Target: an HP0495 family protein from Desulfogranum.

Target sequence: MKKKTLNIPVEGCKPEISYPCLWQYKIIGTDRDSIIDAVMDLLPTTDHLLANSHTSSGGRYVSMNLELVVQSEEQRLSLYDQLVKNPVIKIVL

Starting minibinder: MNPNLRVLEGMTFEEKKELLELILRELKEMIEKGPLSEENRRFARDHMVVYNDFARKHGLPPLQ

Here is the predicted structure of the unmutated complex.
Amino acid sequence: MKKKTLNIPVEGCKPEISYPCLWQYKIIGTDRDSIIDAVMDLLPTTDHLLANSHTSSGGRYVSMNLELVVQSEEQRLSLYDQLVKNPVIKIVL
Amino acid sequence: MNPNLRVLEGMTFEEKKELLELILRELKEMIEKGPLSEENRRFARDHMVVYNDFARKHGLPPLQ
């Protein structure tokens, strides 16, 4: 069989994240309280840390650190997607 | 296309400069300081390359 179409041949090249895993997101927007509210609505239980990070040089932007133990790649990617889609959040790192 | 780059593209020069400076600072901090998994840190390093390239293309100083 010369042609191999592997459904997940690159899964072995995936970054080899072993779950559960401590993950940090950096969340940037224009209003710290709005970011806090958005994260609390998304993660109503308290198994996360949300902390201030920085304010941009002109004061236009603020950043926060969201740290939590993610249980799966699905959770990690879903959280990223939900954060990025929230209109109060400009950037998710 | 990276959704963060799409946000940046829609901004004025001053907004773009200020936001990019913060992005690069935060990525540098993720790489250097956090109690992050190596995978999270590698993710941050890969993104740093993207945003430094964006800065160069828009005449903005890259992060040292």

Structures and binding changes were computed, not measured, with each outcome reflecting how a structure prediction model rated the variant's interface.

## Trial 1: E15D/Y51D

Binder Glu15, in helix 2, lay against target Arg60, and binder Tyr51, in helix 3, against target Leu93. Changing both to aspartate reduced predicted binding. Asp15 formed a salt bridge with Arg60, but Asp51 lost touch with the target and the binder shifted. Placing a charge beside leucine may have cost more than the salt bridge returned, though neither mutation was tested alone.

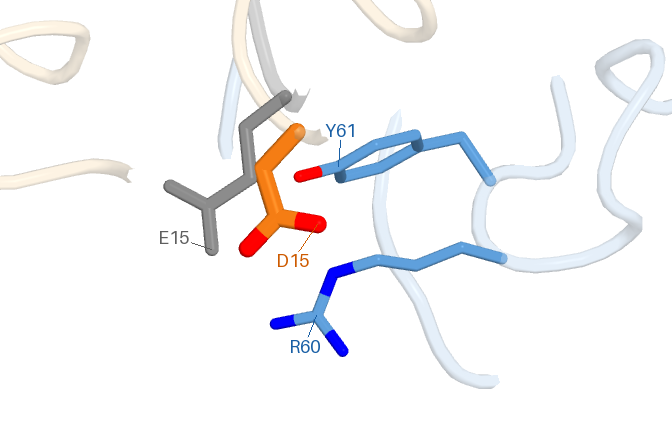
E15D near target Arg60 and Tyr61, with the old side chain gray, the new one orange and target residues blue. Here and below, any dashes link polar atoms that lie close in one sampled model; the description keeps to bonds found in a majority of the models.

## Trial 2: E21K/E26F

In binder helix 2, Glu21 hydrogen-bonded to target Ser57. Binder Glu26 formed a salt bridge with target Lys26, hydrogen-bonded to Ser53 and Ser63, and touched His54. Predicted binding was reduced. Lys21 made no lasting contact, while Phe26 reached target Ile28 and Leu93 but gave up the glutamate's polar bonds. The added hydrophobic contact probably could not repay the polar losses at the two sites.

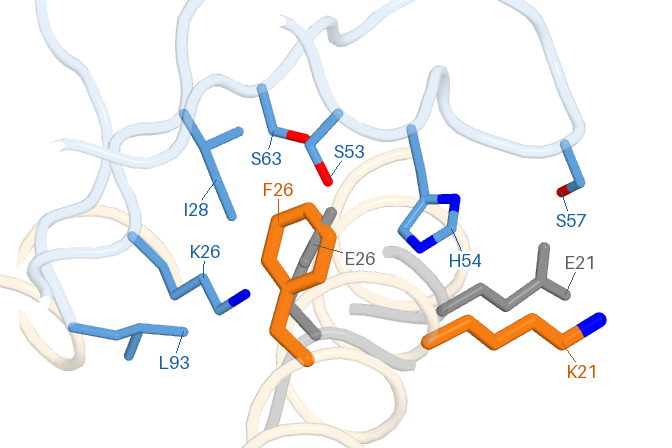
E21K/E26F with target Lys26, Ile28, Ser53, His54, Ser57, Ser63 and Leu93.

## Trial 3: S37G

Ser37, in the binder loop before helix 3, grazed target Cys21, Leu22 and Trp23. Glycine left predicted binding about the same, and the starting design remained the running best. Those faint contacts disappeared, suggesting that the serine had contributed little.

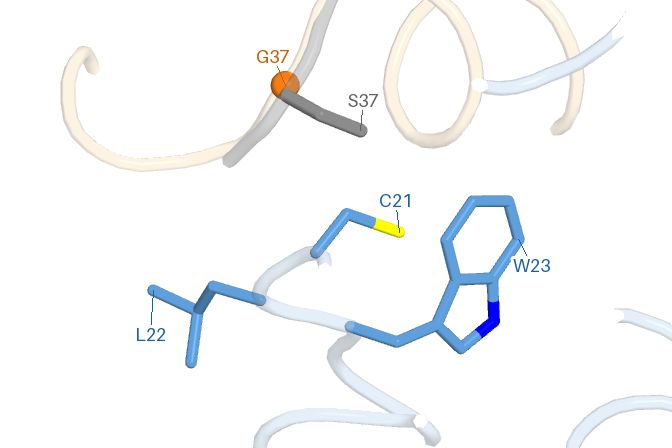
S37G beside target Cys21, Leu22 and Trp23.

## Trial 4: E14Q/N40Y

Binder Glu14, in helix 2, only brushed target Arg60. Binder Asn40, in helix 3, rested on target Trp23 and hydrogen-bonded to the Gln24 backbone. The pair made no clear difference to predicted binding. Gln14 stayed peripheral, and Tyr40 lay against both Trp23 and Gln24, hydrogen-bonding to the latter. Binder Leu36 lost its contact with Gln24, so gains and losses may have balanced.

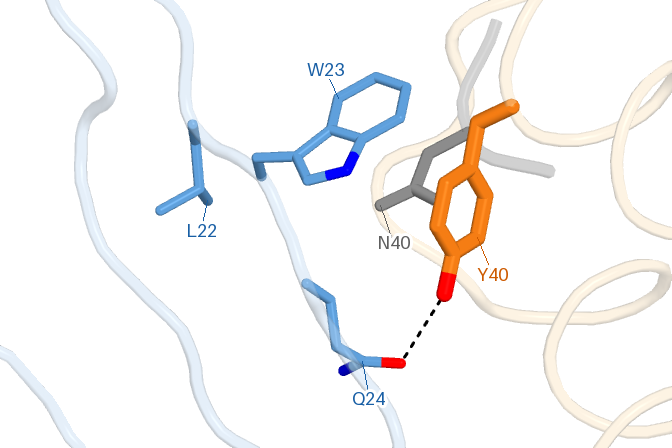
N40Y beside target Leu22, Trp23 and Gln24.

## Trial 5: N4Q

Asn4, in binder helix 1, touched target Ile91 and hydrogen-bonded to the backbone of Val92. Lengthening it to glutamine improved predicted binding, and this became the running best. Gln4 kept both interactions and reached a target helix, hydrogen-bonding to Tyr80 and contacting Val84. The extra methylene apparently let one amide side chain span strand and helix, outweighing contacts lost by binder Pro3, Val7 and Glu21.

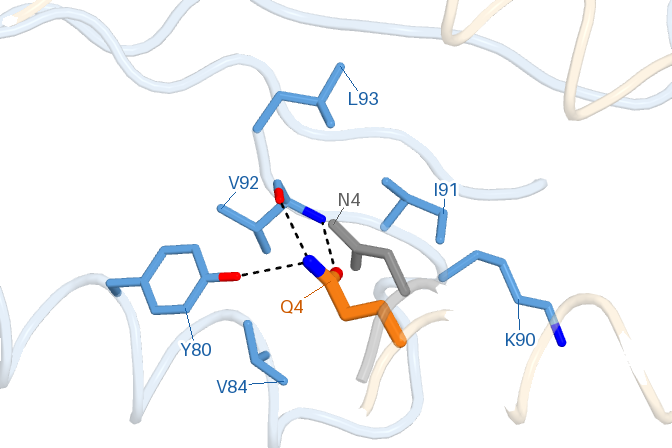
N4Q among target Tyr80, Val84, Ile91 and Val92.

## Trial 6: L22F

Binder Leu22, midway along helix 2, sat among target Ile28, Ser56, Tyr61 and Ser63. With phenylalanine, predicted binding was essentially unchanged, and the mutation was not kept. The ring also reached target His54, Thr55 and Val62, but binder Arg25 lost its hold on His54. The site seemed to have room for an aromatic group, here at a neighbor's expense.

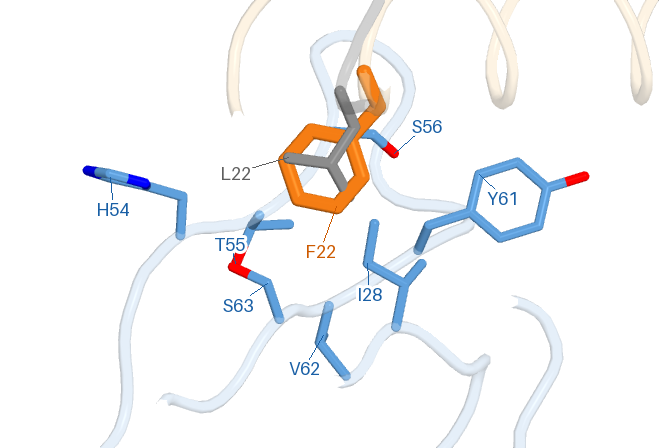
L22F among target Ile28, His54, Thr55, Ser56, Tyr61, Val62 and Ser63.

## Trial 7: V7I

In the running best, Val7 of binder helix 1 leaned on target Lys90. Isoleucine had little effect on predicted binding. Although larger, it only skimmed Lys90, suggesting that the extra methyl group found no hollow to fill.

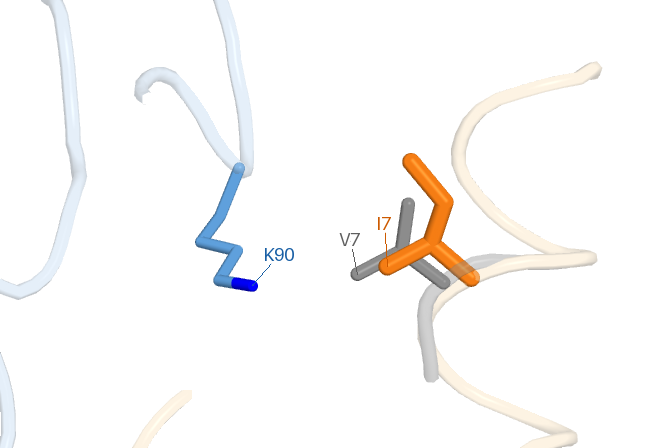
V7I next to target Lys90.

## Trial 8: E29V/P35F

Binder Glu29, late in helix 2, made a salt bridge with target Lys26 and a hydrogen bond to His54. Pro35, in the following binder loop, had no regular partner. Predicted binding held about level. Val29 scarcely reached Lys26 and His54, and Phe35 stayed off the target. The lost bonds may have been dispensable because binder Glu26 still paired with Lys26, and binder Glu15 and Glu21 gained polar contacts.

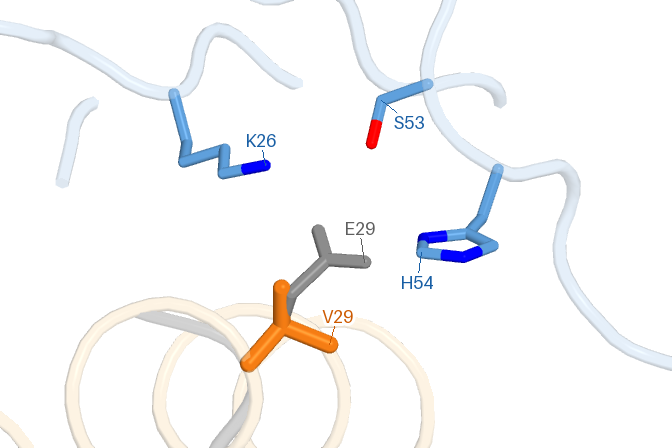
E29V near target Lys26, Ser53 and His54.

## Trial 9: L22F/Y51Q

Binder Leu22 occupied the site around target Ile28 and Tyr61, while binder Tyr51 by now only brushed target Ile91 and Leu93. Together the mutations reduced predicted binding. Phe22 made the same contacts as in trial 6, and Gln51 made none that lasted. Since L22F alone had been neutral, Y51Q was the likely cause. Perhaps the tyrosine ring supported the binder's own fold, as its light target contacts explained little.

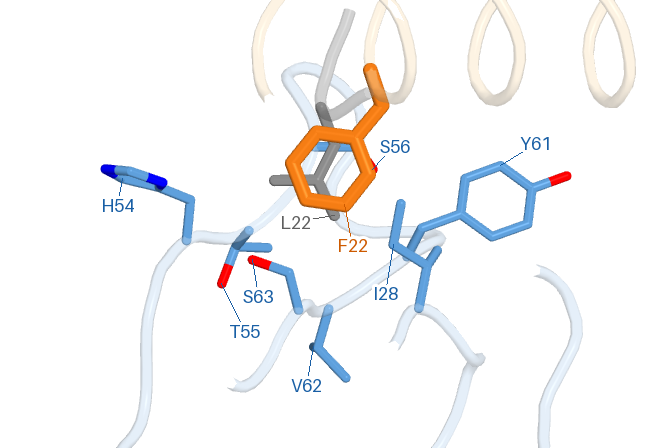
L22F with target Ile28, His54, Ser56, Tyr61 and Ser63.

## Trial 10: E26P

Binder Glu26 tied helix 2 to target Lys26, Ser53 and Ser63 through polar bonds and also touched His54. Proline reduced predicted binding sharply. It still met Lys26 and His54 but made none of those bonds, and binder Arg25 lost its hydrogen bond to His54. Lacking a backbone NH, proline probably disturbed the helix as well.

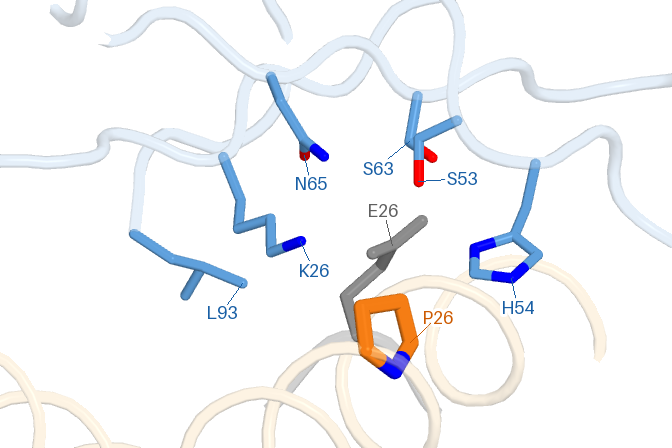
E26P facing target Lys26, Ser53, His54 and Ser63.

## Trial 11: E18A/E26Q

Glu18, in binder helix 2, nestled into a target loop beside Tyr61. It hydrogen-bonded to target Ser56 and the backbone of Gly58, Gly59 and Arg60, and formed a salt bridge with Arg60. Binder Glu26 held target Lys26, Ser53 and Ser63. Removing both charges reduced predicted binding.

Ala18 kept only the Tyr61 contact. Gln26 hydrogen-bonded to Lys26 and Ser53 but lost the salt bridge and the bond to Ser63. Carboxylates suit such clusters of hydrogen-bond donors and positive charge, so either loss could have been responsible.

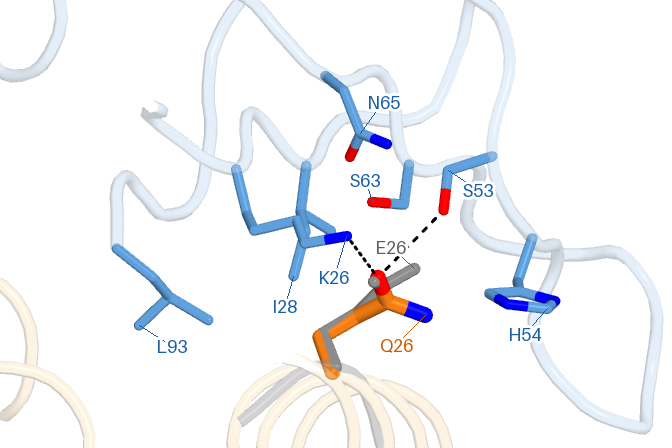
E26Q facing target Lys26, Ser53, His54 and Ser63.

## Trial 12: S37N

Binder Ser37 lay at the fringe of target Cys21, Leu22 and Trp23. Predicted binding was much the same with asparagine. Asn37 gained a hydrogen bond to the backbone of target Leu22, but a bond at the edge of an interface may do little more than replace one to water.

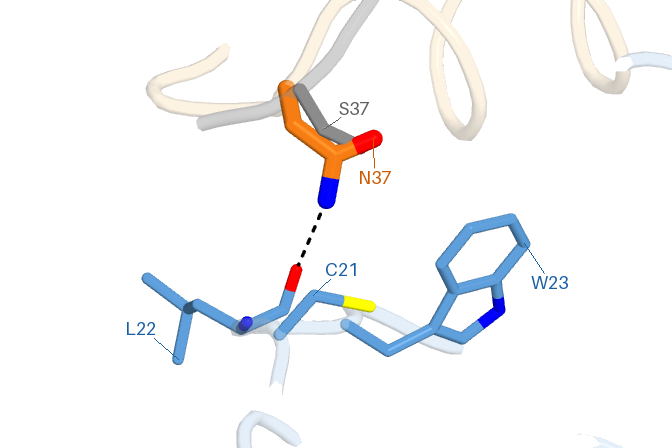
S37N beside target Cys21, Leu22 and Trp23.

## Trial 13: Y51F

Binder Tyr51 made glancing contact with target Ile91 and Leu93. Removing its hydroxyl left predicted binding effectively unchanged, and Phe51 touched the same residues just as lightly. Set beside the trials containing Y51D and Y51Q, this suggested that the ring was the useful part of the side chain.

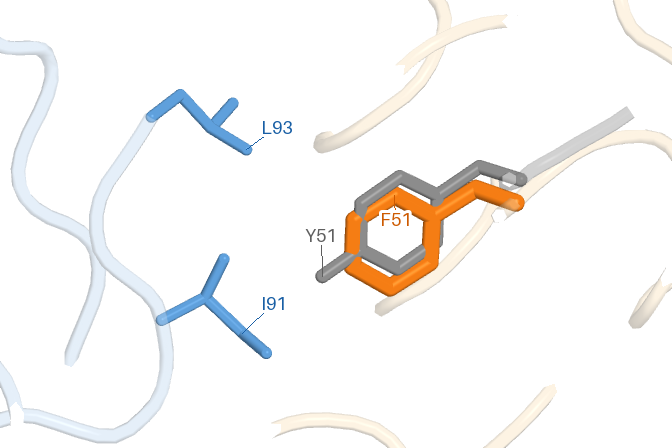
Y51F near target Ile91 and Leu93.

## Trial 14: L22I/D46P

Binder Leu22 contacted target Ile28, Ser56, Tyr61 and Ser63, whereas Asp46, in binder helix 3, had no consistent target partner. This variant showed reduced predicted binding. Ile22 added contacts with target His54, Thr55 and Val62, binder Arg25 lost its hydrogen bond to His54, and Pro46 remained off the interface. A proline within the helix was a plausible cause, but its effect could not be separated from that of the β-branched isoleucine.

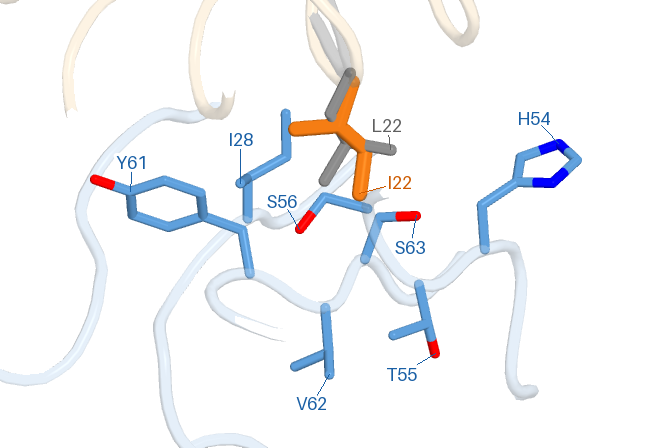
L22I among target Ile28, His54, Thr55, Ser56, Tyr61, Val62 and Ser63.

## Trial 15: L27F

Leu27, in binder helix 2, rested against the target's last residue, Leu93. Enlarging it to phenylalanine reduced predicted binding. The ring kept that contact, but in binder helix 3, His47 parted from target Leu93 and Phe43 from target Arg76. The added bulk may have nudged that helix away.

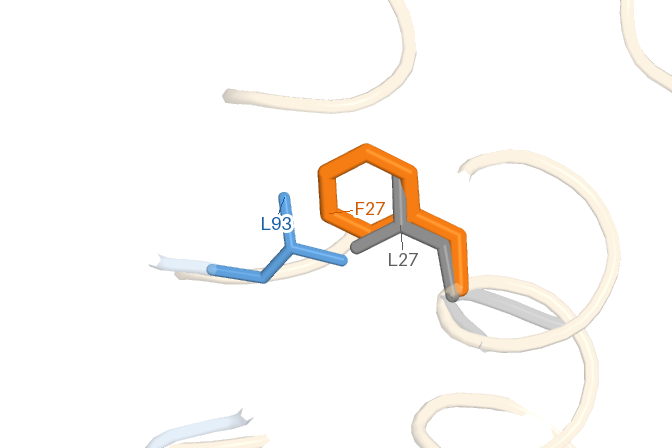
L27F against target Leu93.

## Trial 16: R25Y

Arg25, in binder helix 2, lay along target His54 and hydrogen-bonded to it. No appreciable change in predicted binding followed. Tyr25 stayed against His54 without the hydrogen bond, suggesting that covering the histidine was enough.

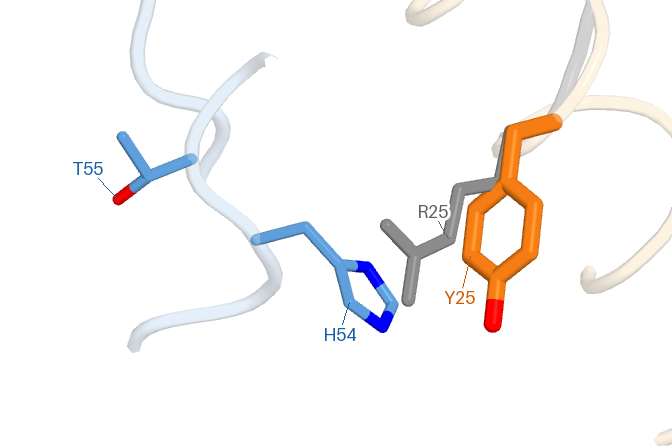
R25Y beside target His54 and Thr55.

## Trial 17: L22F/H47F

The running best still carried only N4Q. Its Leu22 sat among target Ile28, Ser56, Tyr61 and Ser63, and its His47, in helix 3, touched target Leu93. Predicted binding improved greatly, and both mutations joined the running best.

Phe22 again extended to target His54, Thr55 and Val62, while Phe47 left Leu93 and only grazed target Leu6. The binder settled into a different position and engaged the target's N-terminal segment: binder Glu21 formed a salt bridge with target Lys4, and binder Leu24 and Leu27 met target Leu6. Some earlier contacts went, including the hydrogen bond from binder Glu26 to target Ser53.

Because L22F alone had been neutral, the gain required H47F, though whether H47F would suffice alone was not tested. Phe47's own contact seemed too slight to explain it. Replacing histidine with a nonpolar ring may instead have altered how the binder's helices fitted together, creating a surface for Leu6.

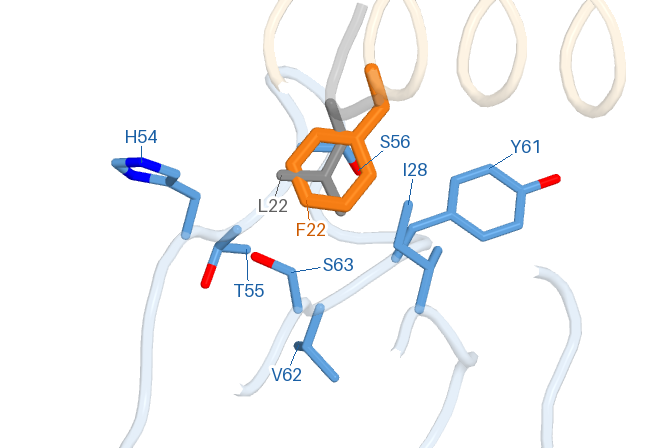
L22F among target Ile28, His54, Thr55, Ser56, Tyr61, Val62 and Ser63.

## Trial 18: V7I

In the rearranged complex, binder Val7 still leaned on target Lys90. Predicted binding hardly moved with isoleucine, so valine stayed. Ile7 now contacted both Lys90 and target Ile91, but as in trial 7, the position seemed indifferent to an extra methyl group.

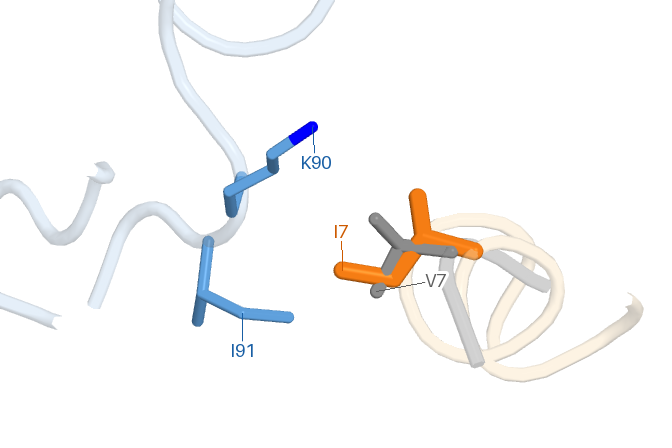
V7I next to target Lys90 and Ile91.

## Trial 19: K28L/F43Q

Lys28, in binder helix 2, brushed target Thr5 and Leu6, and Phe43, in binder helix 3, covered target Ile91 and Leu93. The double mutation reduced predicted binding. Leu28 had no lasting contact, while Gln43 kept Leu93 and hydrogen-bonded to the target Val92 backbone but left Ile91. Binder Glu21 and Leu24 also let go of target Lys4 and Leu6, respectively. Poorer hydrophobic cover and a looser N-terminal segment were both plausible causes, and neither mutation was isolated.

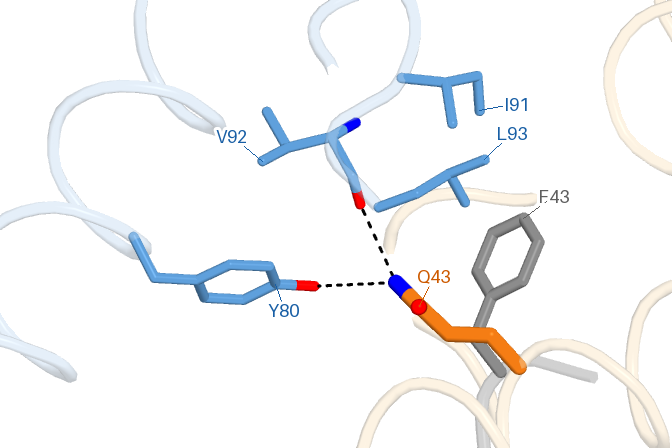
F43Q near target Tyr80, Ile91, Val92 and Leu93.

## The best design

The overall best was N4Q/L22F/H47F, from trial 17. Its predicted binding was greatly improved over the start, and its interface was modeled with confidence.

Final sequence: MNPQLRVLEGMTFEEKKELLEFILRELKEMIEKGPLSEENRRFARDFMVVYNDFARKHGLPPLQ

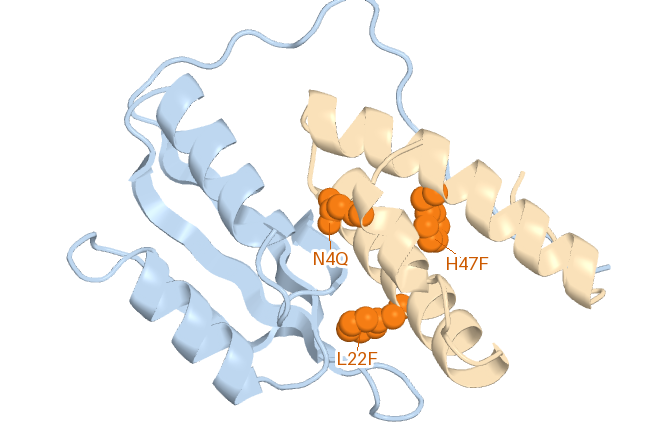
The final complex, with the target pale blue, the binder pale orange and the N4Q/L22F/H47F side chains as orange spheres.

## What the predictions favored

The predictions favored a helix laid across the target's strands, with a hydrophobic center flanked by acidic residues. Binder Glu18 filled the target loop from Ser56 to Arg60, and binder Glu26 paired with target Lys26 and Ser63. Every variant that replaced Glu26 had reduced predicted binding, although only proline was tried alone, and Glu18 was changed only alongside it. Between them, position 22 accepted leucine or phenylalanine against target Ile28 and Tyr61.

At the target's C-terminal strand, the models preferred glutamine at binder position 4, long enough to link target Val92 and Tyr80. Nonpolar binder residues Ile23, Leu27, Met30 and Phe43 covered target Ile91 and Leu93. The largest predicted gain came with phenylalanine at both 22 and 47. In that design, binder Leu24, Leu27, Ile31, Ala44 and Met48 formed a hydrophobic bed for target Leu6 and Ile8, while binder Glu21 and Tyr51 held target Lys4.

The predictions argued against proline within the helices, removing the Glu18 and Glu26 charges, phenylalanine at position 27, and small or polar replacements for the rings at 43 and 51, though several of these warnings rest on paired mutations. The changes tried at binder positions 7, 14, 25, 29, 35, 37 and 40 left predicted binding about the same, even when they added a contact.